Substitutions in a minibinder designed against toxin RelE3

The target is toxin RelE3 from Methanomicrobia.

Target sequence: MYSILYSPGARRDLQKLPIDVAKRIVTAIREIQDDPKAHAKKLKGSPKSPLYSLRIGEYRVIMSIDGDKLIIFVIEVGHRSVIYRKS

Starting binder sequence: MTLKEFAKRILTELKEALKSDEGIDPEDAQIFGDYLEDNMEKLINGSGGKKEISKKELIKFLKSYKNVYSDSPKLVKAAEEAIKEVEKFQ

This is the structural model for those sequences.
Amino acid sequence: MYSILYSPGARRDLQKLPIDVAKRIVTAIREIQDDPKAHAKKLKGSPKSPLYSLRIGEYRVIMSIDGDKLIIFVIEVGHRSVIYRKS
Amino acid sequence: MTLKEFAKRILTELKEALKSDEGIDPEDAQIFGDYLEDNMEKLINGSGGKKEISKKELIKFLKSYKNVYSDSPKLVKAAEEAIKEVEKFQ
């Protein structure tokens, strides 16, 4: 089971959201804890430091997932229209 | 005691209730404790720049808390008691 860590930026992102949205996001990340790579979309980019995106309604969570250390590191949270996008 | 000081006391009680709830993962309780603190500080400090918040704004915040934690009778009760105390505050 993965440990979940939130960056300071991700904590600040959550604080900007309505409380019900913030709770939905935190809960959803907890629910994928057993197999996060099965539930998150790998973002295009460097293979050395791959990022993953989890969709929760109109919101997206950007995280790194370390399968060796079993760590989910939440980097960014935001509305999908505002969050960093890779096409 | 000012309404601002009273609101800070309420915040402390709500944070402690979160940390004591066995149905909430301790790390999530910490995340939401920080969330409550930040949002209460914004409510207190953002009320027209005068340092005083309104009872109406505080009650609205507490009702949102109550609604989000409706699955926890302990948290609902704590929120309801806080709302009643704010309504009586002079």

All structures and outcomes described here are computational predictions, and none comes from experiment.

Trial 1. In the variant with binder alanine 17 to valine, isoleucine 31 to glutamate and valine 68 to lysine, the predicted interaction is weaker than in the parent, the best design so far (here the start). No reliable pose is obtained. In the parent, Ile31 (helix 2) rests on target Tyr6, Val68 (helix 3) meets target Ile19, Asp20 and Lys23, and Ala17 (helix 1) makes no consistent contact. Charges probably suit these packing sites poorly.

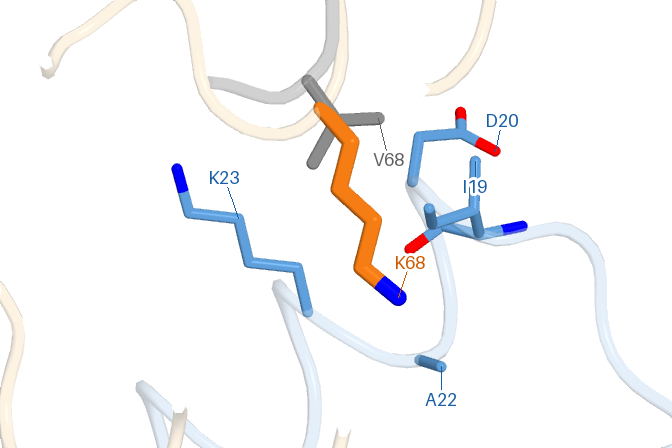
Valine 68 to lysine, overlaid on the parent's pose, with the old side chain gray, the new one orange and target Ile19, Asp20, Ala22 and Lys23 blue. Here and below, any dashes link polar atoms that lie close in one sampled model; the text follows the consensus of the predictions, so the two can differ.

Trial 2. Changing aspartate 28 to serine, phenylalanine 32 to methionine and aspartate 38 to glutamate is expected to weaken the complex greatly, and leaves the binder's placement uncertain. Along the parent's helix 2, Asp28 touches target Val26 and forms a salt bridge with target Arg30, Phe32 covers target Lys23 and Val26, and Asp38 touches target Gln15. Losing the bridge or the aromatic ring could explain the decline.

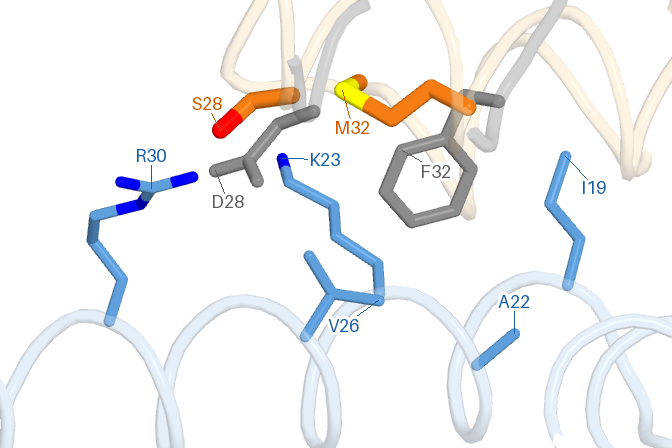
Aspartate 28 to serine and phenylalanine 32 to methionine, overlaid on the parent's pose near target Lys23, Val26 and Arg30.

Trial 3. In the aspartate 34 to asparagine variant, predicted recognition of the target is far poorer than in the parent, with no dependable pose. Binder Asp34, in helix 2, only grazes target Arg11 and Gln15. Because asparagine is similar in size but neutral, the result suggests that negative charge near the arginine matters even without close contact.

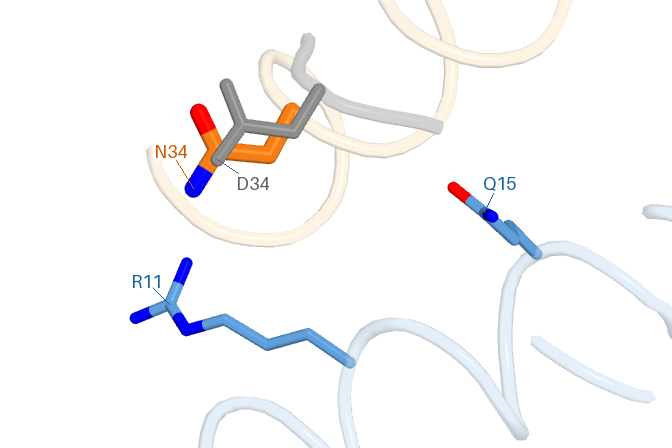
Aspartate 34 to asparagine beside target Arg11 and Gln15.

Trial 4. With aspartate 28 to isoleucine, valine 68 to leucine and tyrosine 69 to aspartate, the modelled interaction is greatly weakened and its geometry unresolved. Isoleucine cannot reproduce the parent's salt bridge to target Arg30, and aspartate lacks the ring that binder Tyr69 lays against target Lys23. The individual contributions are not separated here.

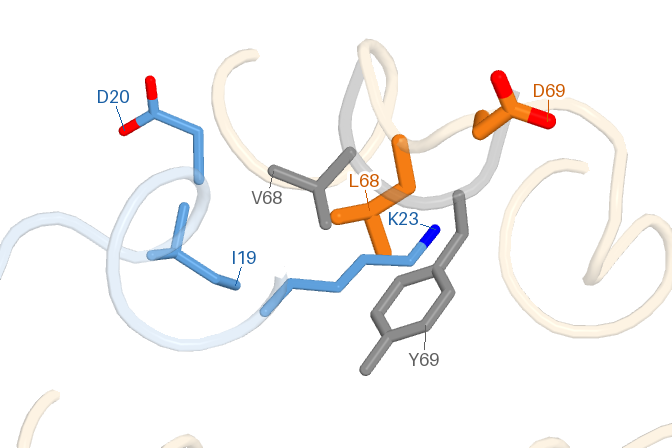
Valine 68 to leucine and tyrosine 69 to aspartate, overlaid on the parent's pose near target Ile19, Asp20 and Lys23.

Trial 5. Changing phenylalanine 32 to aspartate and tyrosine 35 to glutamine is expected to weaken the complex severely, and no credible pose emerges. The parent's Tyr35 lies against target Leu14, Gln15, Ile19 and Ala22 and hydrogen bonds to the target backbone at Leu17 and Ile19. Polar replacements for this ring and binder Phe32 probably match the largely nonpolar surface badly.

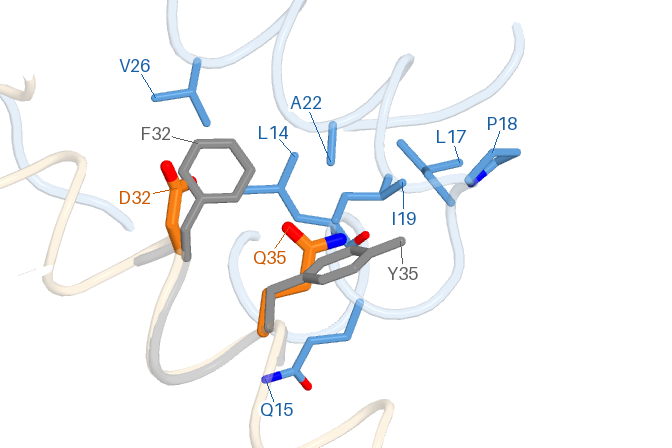
Tyrosine 35 to glutamine and phenylalanine 32 to aspartate, overlaid on the parent's pose near target Leu14, Ile19, Ala22 and Val26.

Trial 6. With valine 68 to leucine alone, predicted recognition is far poorer than in the parent, and the binder cannot be placed reliably. Besides packing against the target, the parent's Val68 hydrogen bonds through its backbone to target Lys23. Leucine is also nonpolar, so its extra length or different branching presumably disturbs this close fit.

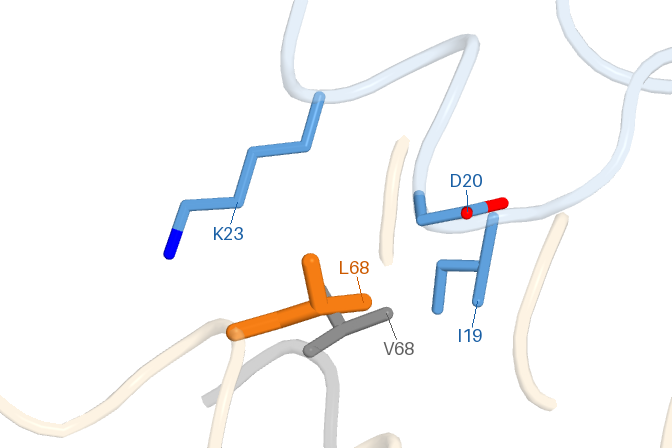
Valine 68 to leucine beside target Ile19, Asp20 and Lys23.

Trial 7. In the variant with tyrosine 35 to valine and serine 64 to phenylalanine, the computed interaction is much weakened, without a trustworthy pose. Valine cannot make the tyrosine's hydrogen bonds to the target backbone, while phenylalanine adds bulk in helix 3 where serine has no stable contact. Either substitution, or their combination, may be responsible.

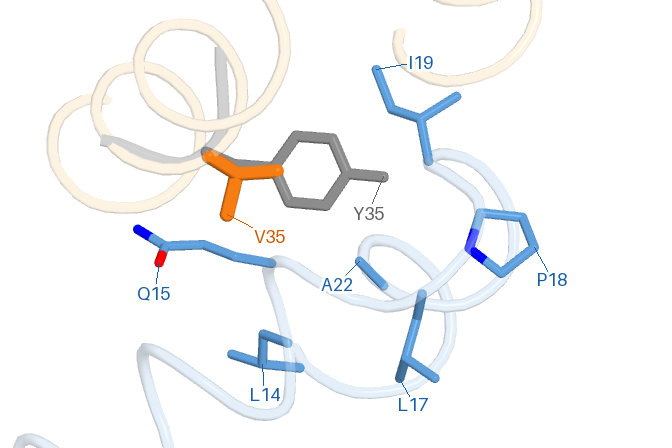
Tyrosine 35 to valine, overlaid on the parent's pose near target Leu14, Leu17, Ile19 and Ala22.

Trial 8. Changing isoleucine 31 to tryptophan, aspartate 38 to serine and asparagine 39 to threonine is expected to weaken the complex sharply. The parent's Ile31 meets Tyr6 on a target strand, while its Asp38 touches target Gln15 and its Asn39 brushes the same residue. Tryptophan may be too bulky, but no reliable pose is available to check this.

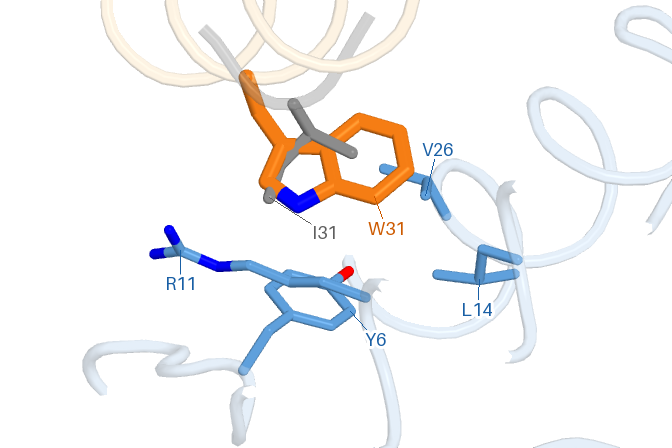
Isoleucine 31 to tryptophan beside target Tyr6, Arg11, Leu14 and Val26.

Trial 9. With glutamate 27 to leucine, aspartate 28 to tyrosine and aspartate 34 to glycine, predicted recognition falls far below the parent's and the pose is undefined. The substitutions strip acidic groups from near target Arg30 and Arg11, including the bridging binder Asp28. Lost charge complementarity is a likely cause, and glycine may also destabilize helix 2.

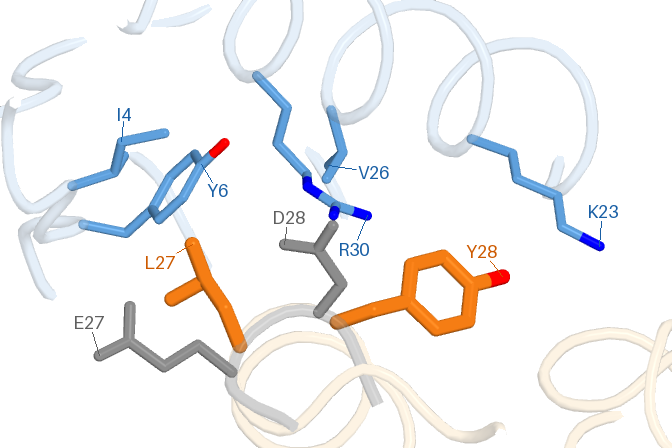
Glutamate 27 to leucine and aspartate 28 to tyrosine beside target Ile4, Val26 and Arg30.

Trial 10. In the aspartate 34 to glutamate variant, the predicted interaction is greatly strengthened. Where aspartate scarcely reaches target Arg11, binder Glu34 forms a salt bridge with it, and binder Glu27 gains a bridge to target Arg30. The extra methylene apparently brings the charge within pairing distance, consistent with the cost of neutralizing it in trial 3. This variant becomes the parent.

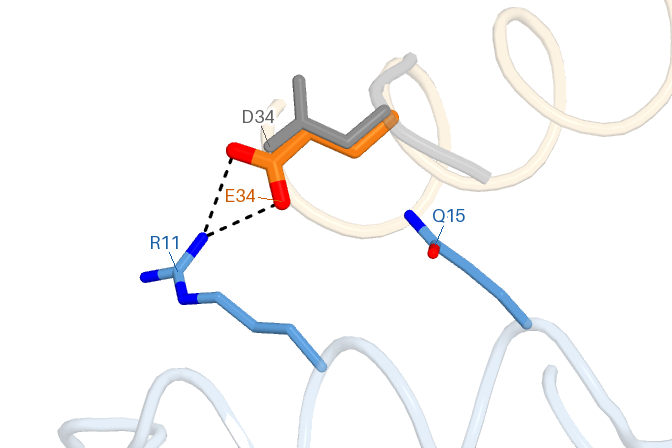
Aspartate 34 to glutamate beside target Arg11 and Gln15.

Trial 11. Changing aspartate 25 to glutamate and serine 64 to lysine is expected to weaken the complex greatly, so the parent stands. Binder residue 25, in a loop, still touches target Arg30 but loses its salt bridge to it, as does binder Glu27. The new Lys64 reaches target Ile19, a gain that seems insufficient to compensate in this setting.

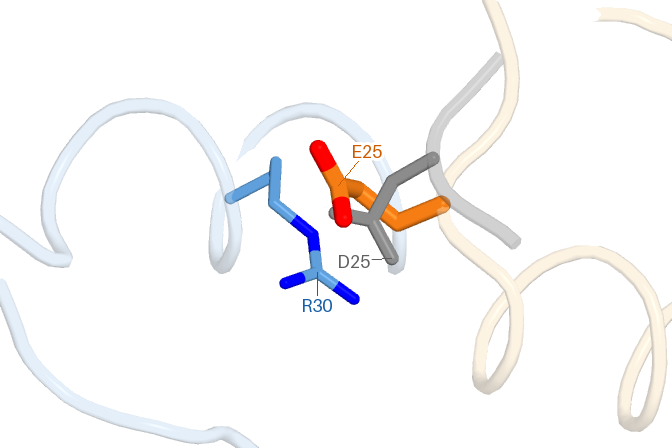
Aspartate 25 to glutamate beside target Arg30.

Trial 12. With isoleucine 31 to methionine, asparagine 39 to arginine and serine 64 to valine, predicted recognition is far poorer than in the parent, and no pose is well supported. The parent's Ile31 lies against target Tyr6 and Arg11. Flexible methionine may fill that site less well, or arginine may crowd target Gln15, but neither effect is isolated.

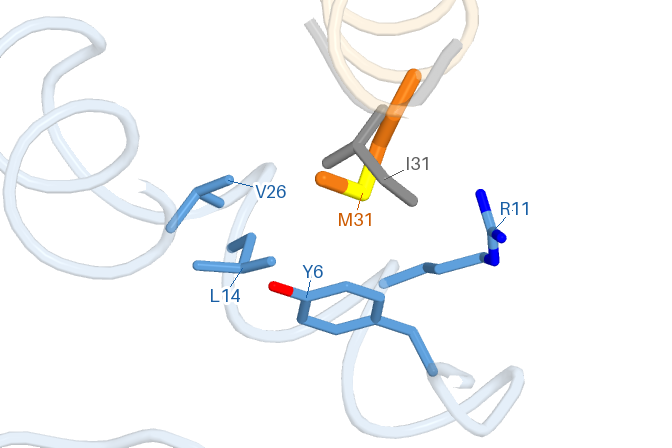
Isoleucine 31 to methionine beside target Tyr6, Arg11, Leu14 and Val26.

Trial 13. In the variant with aspartate 25 to glutamate and tyrosine 35 to valine, the modelled interaction is greatly strengthened, and both substitutions are carried forward. Binder Val35 stays against target Ile19 and Ala22 but gives up the tyrosine's other contacts. Binder Asn39 now hydrogen bonds to the backbone of target Leu17, and binder Glu34 to target Gln15, so the smaller side chain may let its neighbors engage. Binder residues 25 and 27 again lose their bridges to target Arg30, which makes that loss an incomplete explanation of trial 11. Each substitution also appears in a much poorer variant (trials 7 and 11), suggesting that context matters.

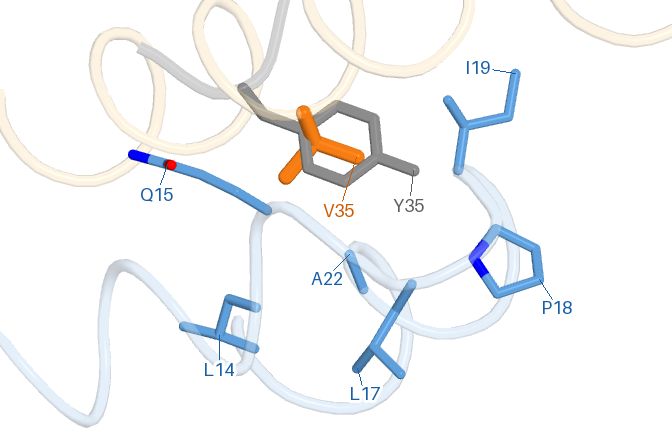
Tyrosine 35 to valine beside target Gln15, Leu17, Ile19 and Ala22.

Trial 14. Changing aspartate 38 to serine, serine 64 to lysine and tyrosine 65 to phenylalanine is expected to strengthen the complex, and the variant becomes the parent. Binder Ser38 adds a hydrogen bond to the backbone of target Gln15. Binder Lys64, long and positively charged, lies along target Ile19 and forms a salt bridge with target Asp20, while binder Phe65 preserves the ring contact with that isoleucine. Elsewhere, binder Val35 reaches target Leu14, and binder Asn39 touches target Pro18 and hydrogen bonds to the target backbone at Ile19. No single substitution can be credited.

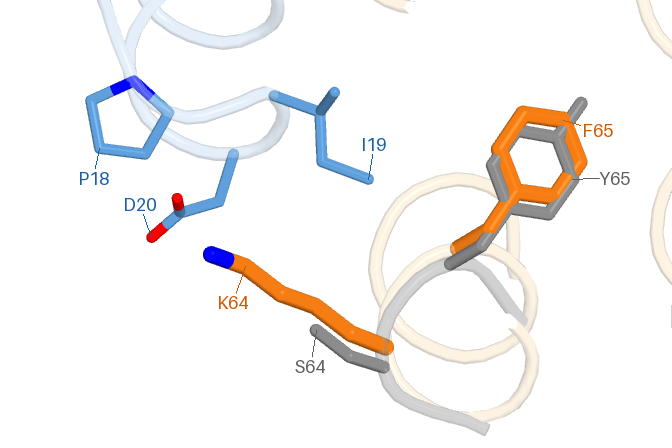
Serine 64 to lysine and tyrosine 65 to phenylalanine beside target Pro18, Ile19 and Asp20.

Trial 15. With aspartate 28 to glutamine, phenylalanine 32 to glutamate and glutamate 34 to lysine, predicted recognition is far poorer than in the parent. Binder Gln28 trades the salt bridge with target Arg30 for a hydrogen bond to target Thr27, Glu32 no longer reaches target Val26, and Lys34 loses the bridge to target Arg11. Charge pairing and nonpolar packing both appear to suffer.

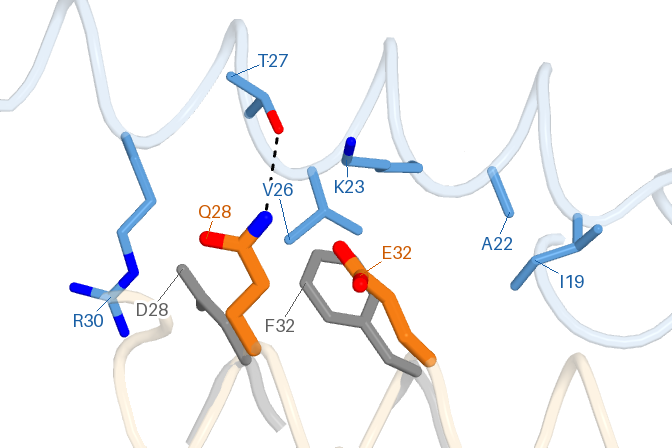
Phenylalanine 32 to glutamate and aspartate 28 to glutamine beside target Lys23, Val26, Thr27 and Arg30.

Trial 16. In the glutamate 27 to tyrosine variant, the predicted interaction is roughly preserved, and the parent is retained. The glutamate only skims target Arg30, whereas the tyrosine lies against target Leu5 and Tyr6 and hydrogen bonds to the latter's backbone and to target Arg11. These gains may be offset as binder Glu34 loses its hydrogen bond to target Gln15 and binder Lys64 its packing against target Asp20.

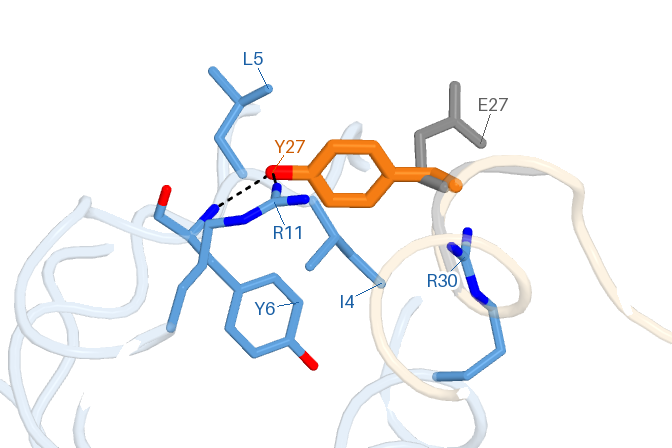
Glutamate 27 to tyrosine beside target Leu5, Tyr6, Arg11 and Arg30.

Trial 17. Changing methionine 1 to glutamate, aspartate 28 to valine and serine 38 to asparagine is expected to weaken the complex severely, leaving no dependable pose. Binder Met1 has no persistent target contact. Valine removes the charge that pairs with target Arg30, a plausible cause, although asparagine might also disturb the serine's fit against target Gln15.

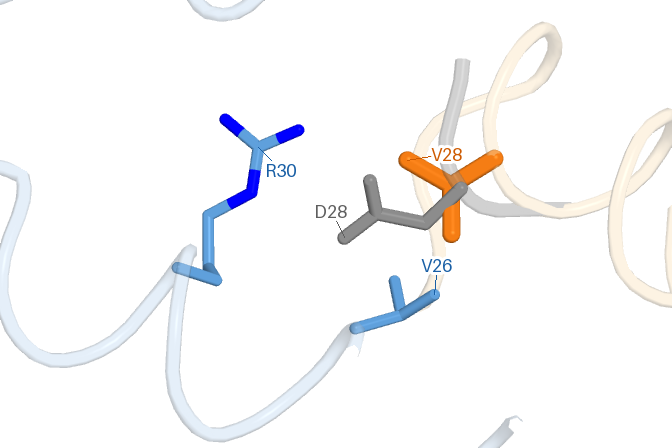
Aspartate 28 to valine, overlaid on the parent's pose near target Val26 and Arg30.

Trial 18. In the tyrosine 69 to glycine variant, predicted recognition is poorer than in the parent. The ring's contact with target Lys23 disappears, and binder Asn39, Phe61 and Phe65 cease to pack against target Ile19. The tyrosine probably helps seat helix 3, which flexible glycine may also loosen.

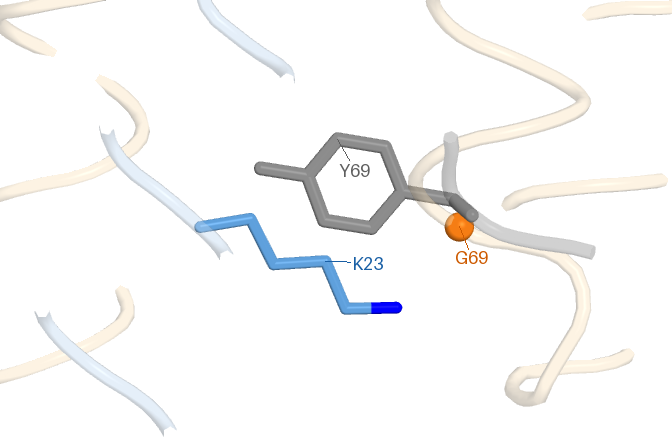
Tyrosine 69 to glycine beside target Lys23.

Trial 19. With glutamate 27 to alanine, lysine 64 to glutamine and phenylalanine 65 to arginine, the computed interaction is greatly weakened. Binder residue 27 remains marginal, but Gln64 loses contact with target Ile19 and Asp20, salt bridge included, and Arg65 sets a charged side chain against that nonpolar isoleucine. Binder Glu34 and Asn39 lose hydrogen bonds to target Gln15 and Leu17, respectively, suggesting that the disturbance extends to helix 2.

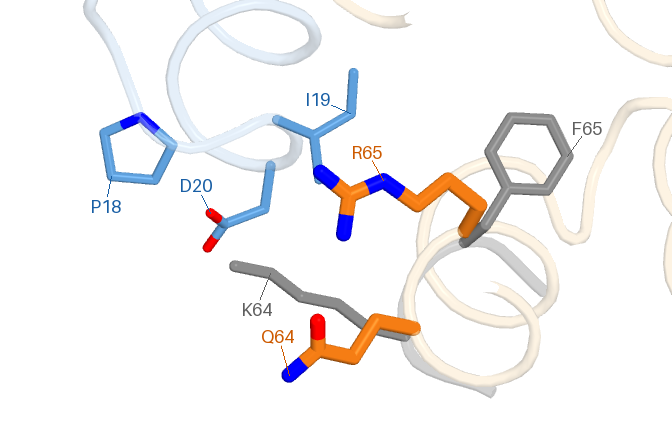
Lysine 64 to glutamine and phenylalanine 65 to arginine beside target Pro18, Ile19 and Asp20.

The best design is the trial 14 variant, which has a confidently modelled interface and is predicted to bind far better than the start. It carries aspartate 25 to glutamate, aspartate 34 to glutamate, tyrosine 35 to valine, aspartate 38 to serine, serine 64 to lysine and tyrosine 65 to phenylalanine.

Final binder sequence: MTLKEFAKRILTELKEALKSDEGIEPEDAQIFGEVLESNMEKLINGSGGKKEISKKELIKFLKKFKNVYSDSPKLVKAAEEAIKEVEKFQ

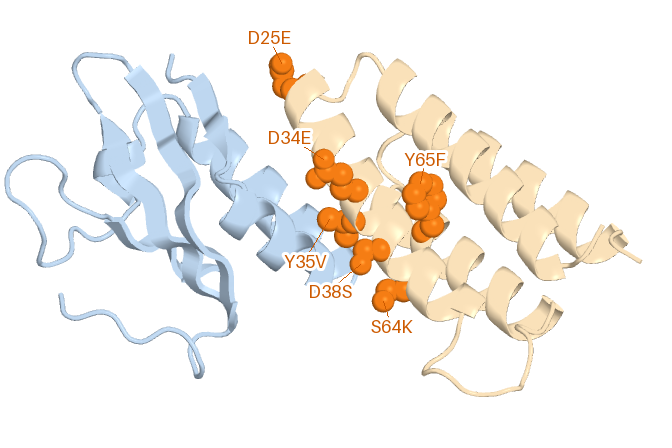
The final complex, with the target pale blue, the binder pale orange and side chains that differ from the start as orange spheres.

Against RelE3, the predictions favor a binder whose helix 2 presents acids to the target's arginines: glutamate at 34 for target Arg11 and aspartate at 28 for target Arg30, although position 28 is never varied alone. They favor nonpolar binder residues alongside, with Ile31 on target Tyr6, Phe32 on target Lys23 and Val26, and Val35 on target Leu14, Ile19 and Ala22. Small polar residues at binder positions 38 and 39 supply hydrogen bonds to the target backbone. On helix 3, the favored arrangement has Phe61 and Phe65 against target Ile19, Lys64 paired with target Asp20, and compact Val68 and aromatic Tyr69 at target Lys23.

Single substitutions argue against neutral asparagine at binder position 34, the longer leucine at 68 and glycine at 69, and show no clear benefit from tyrosine's added contacts at 27. Combined substitutions argue, less directly, against removing the acid at 28 or placing charge at 31, 32, 65 or 68.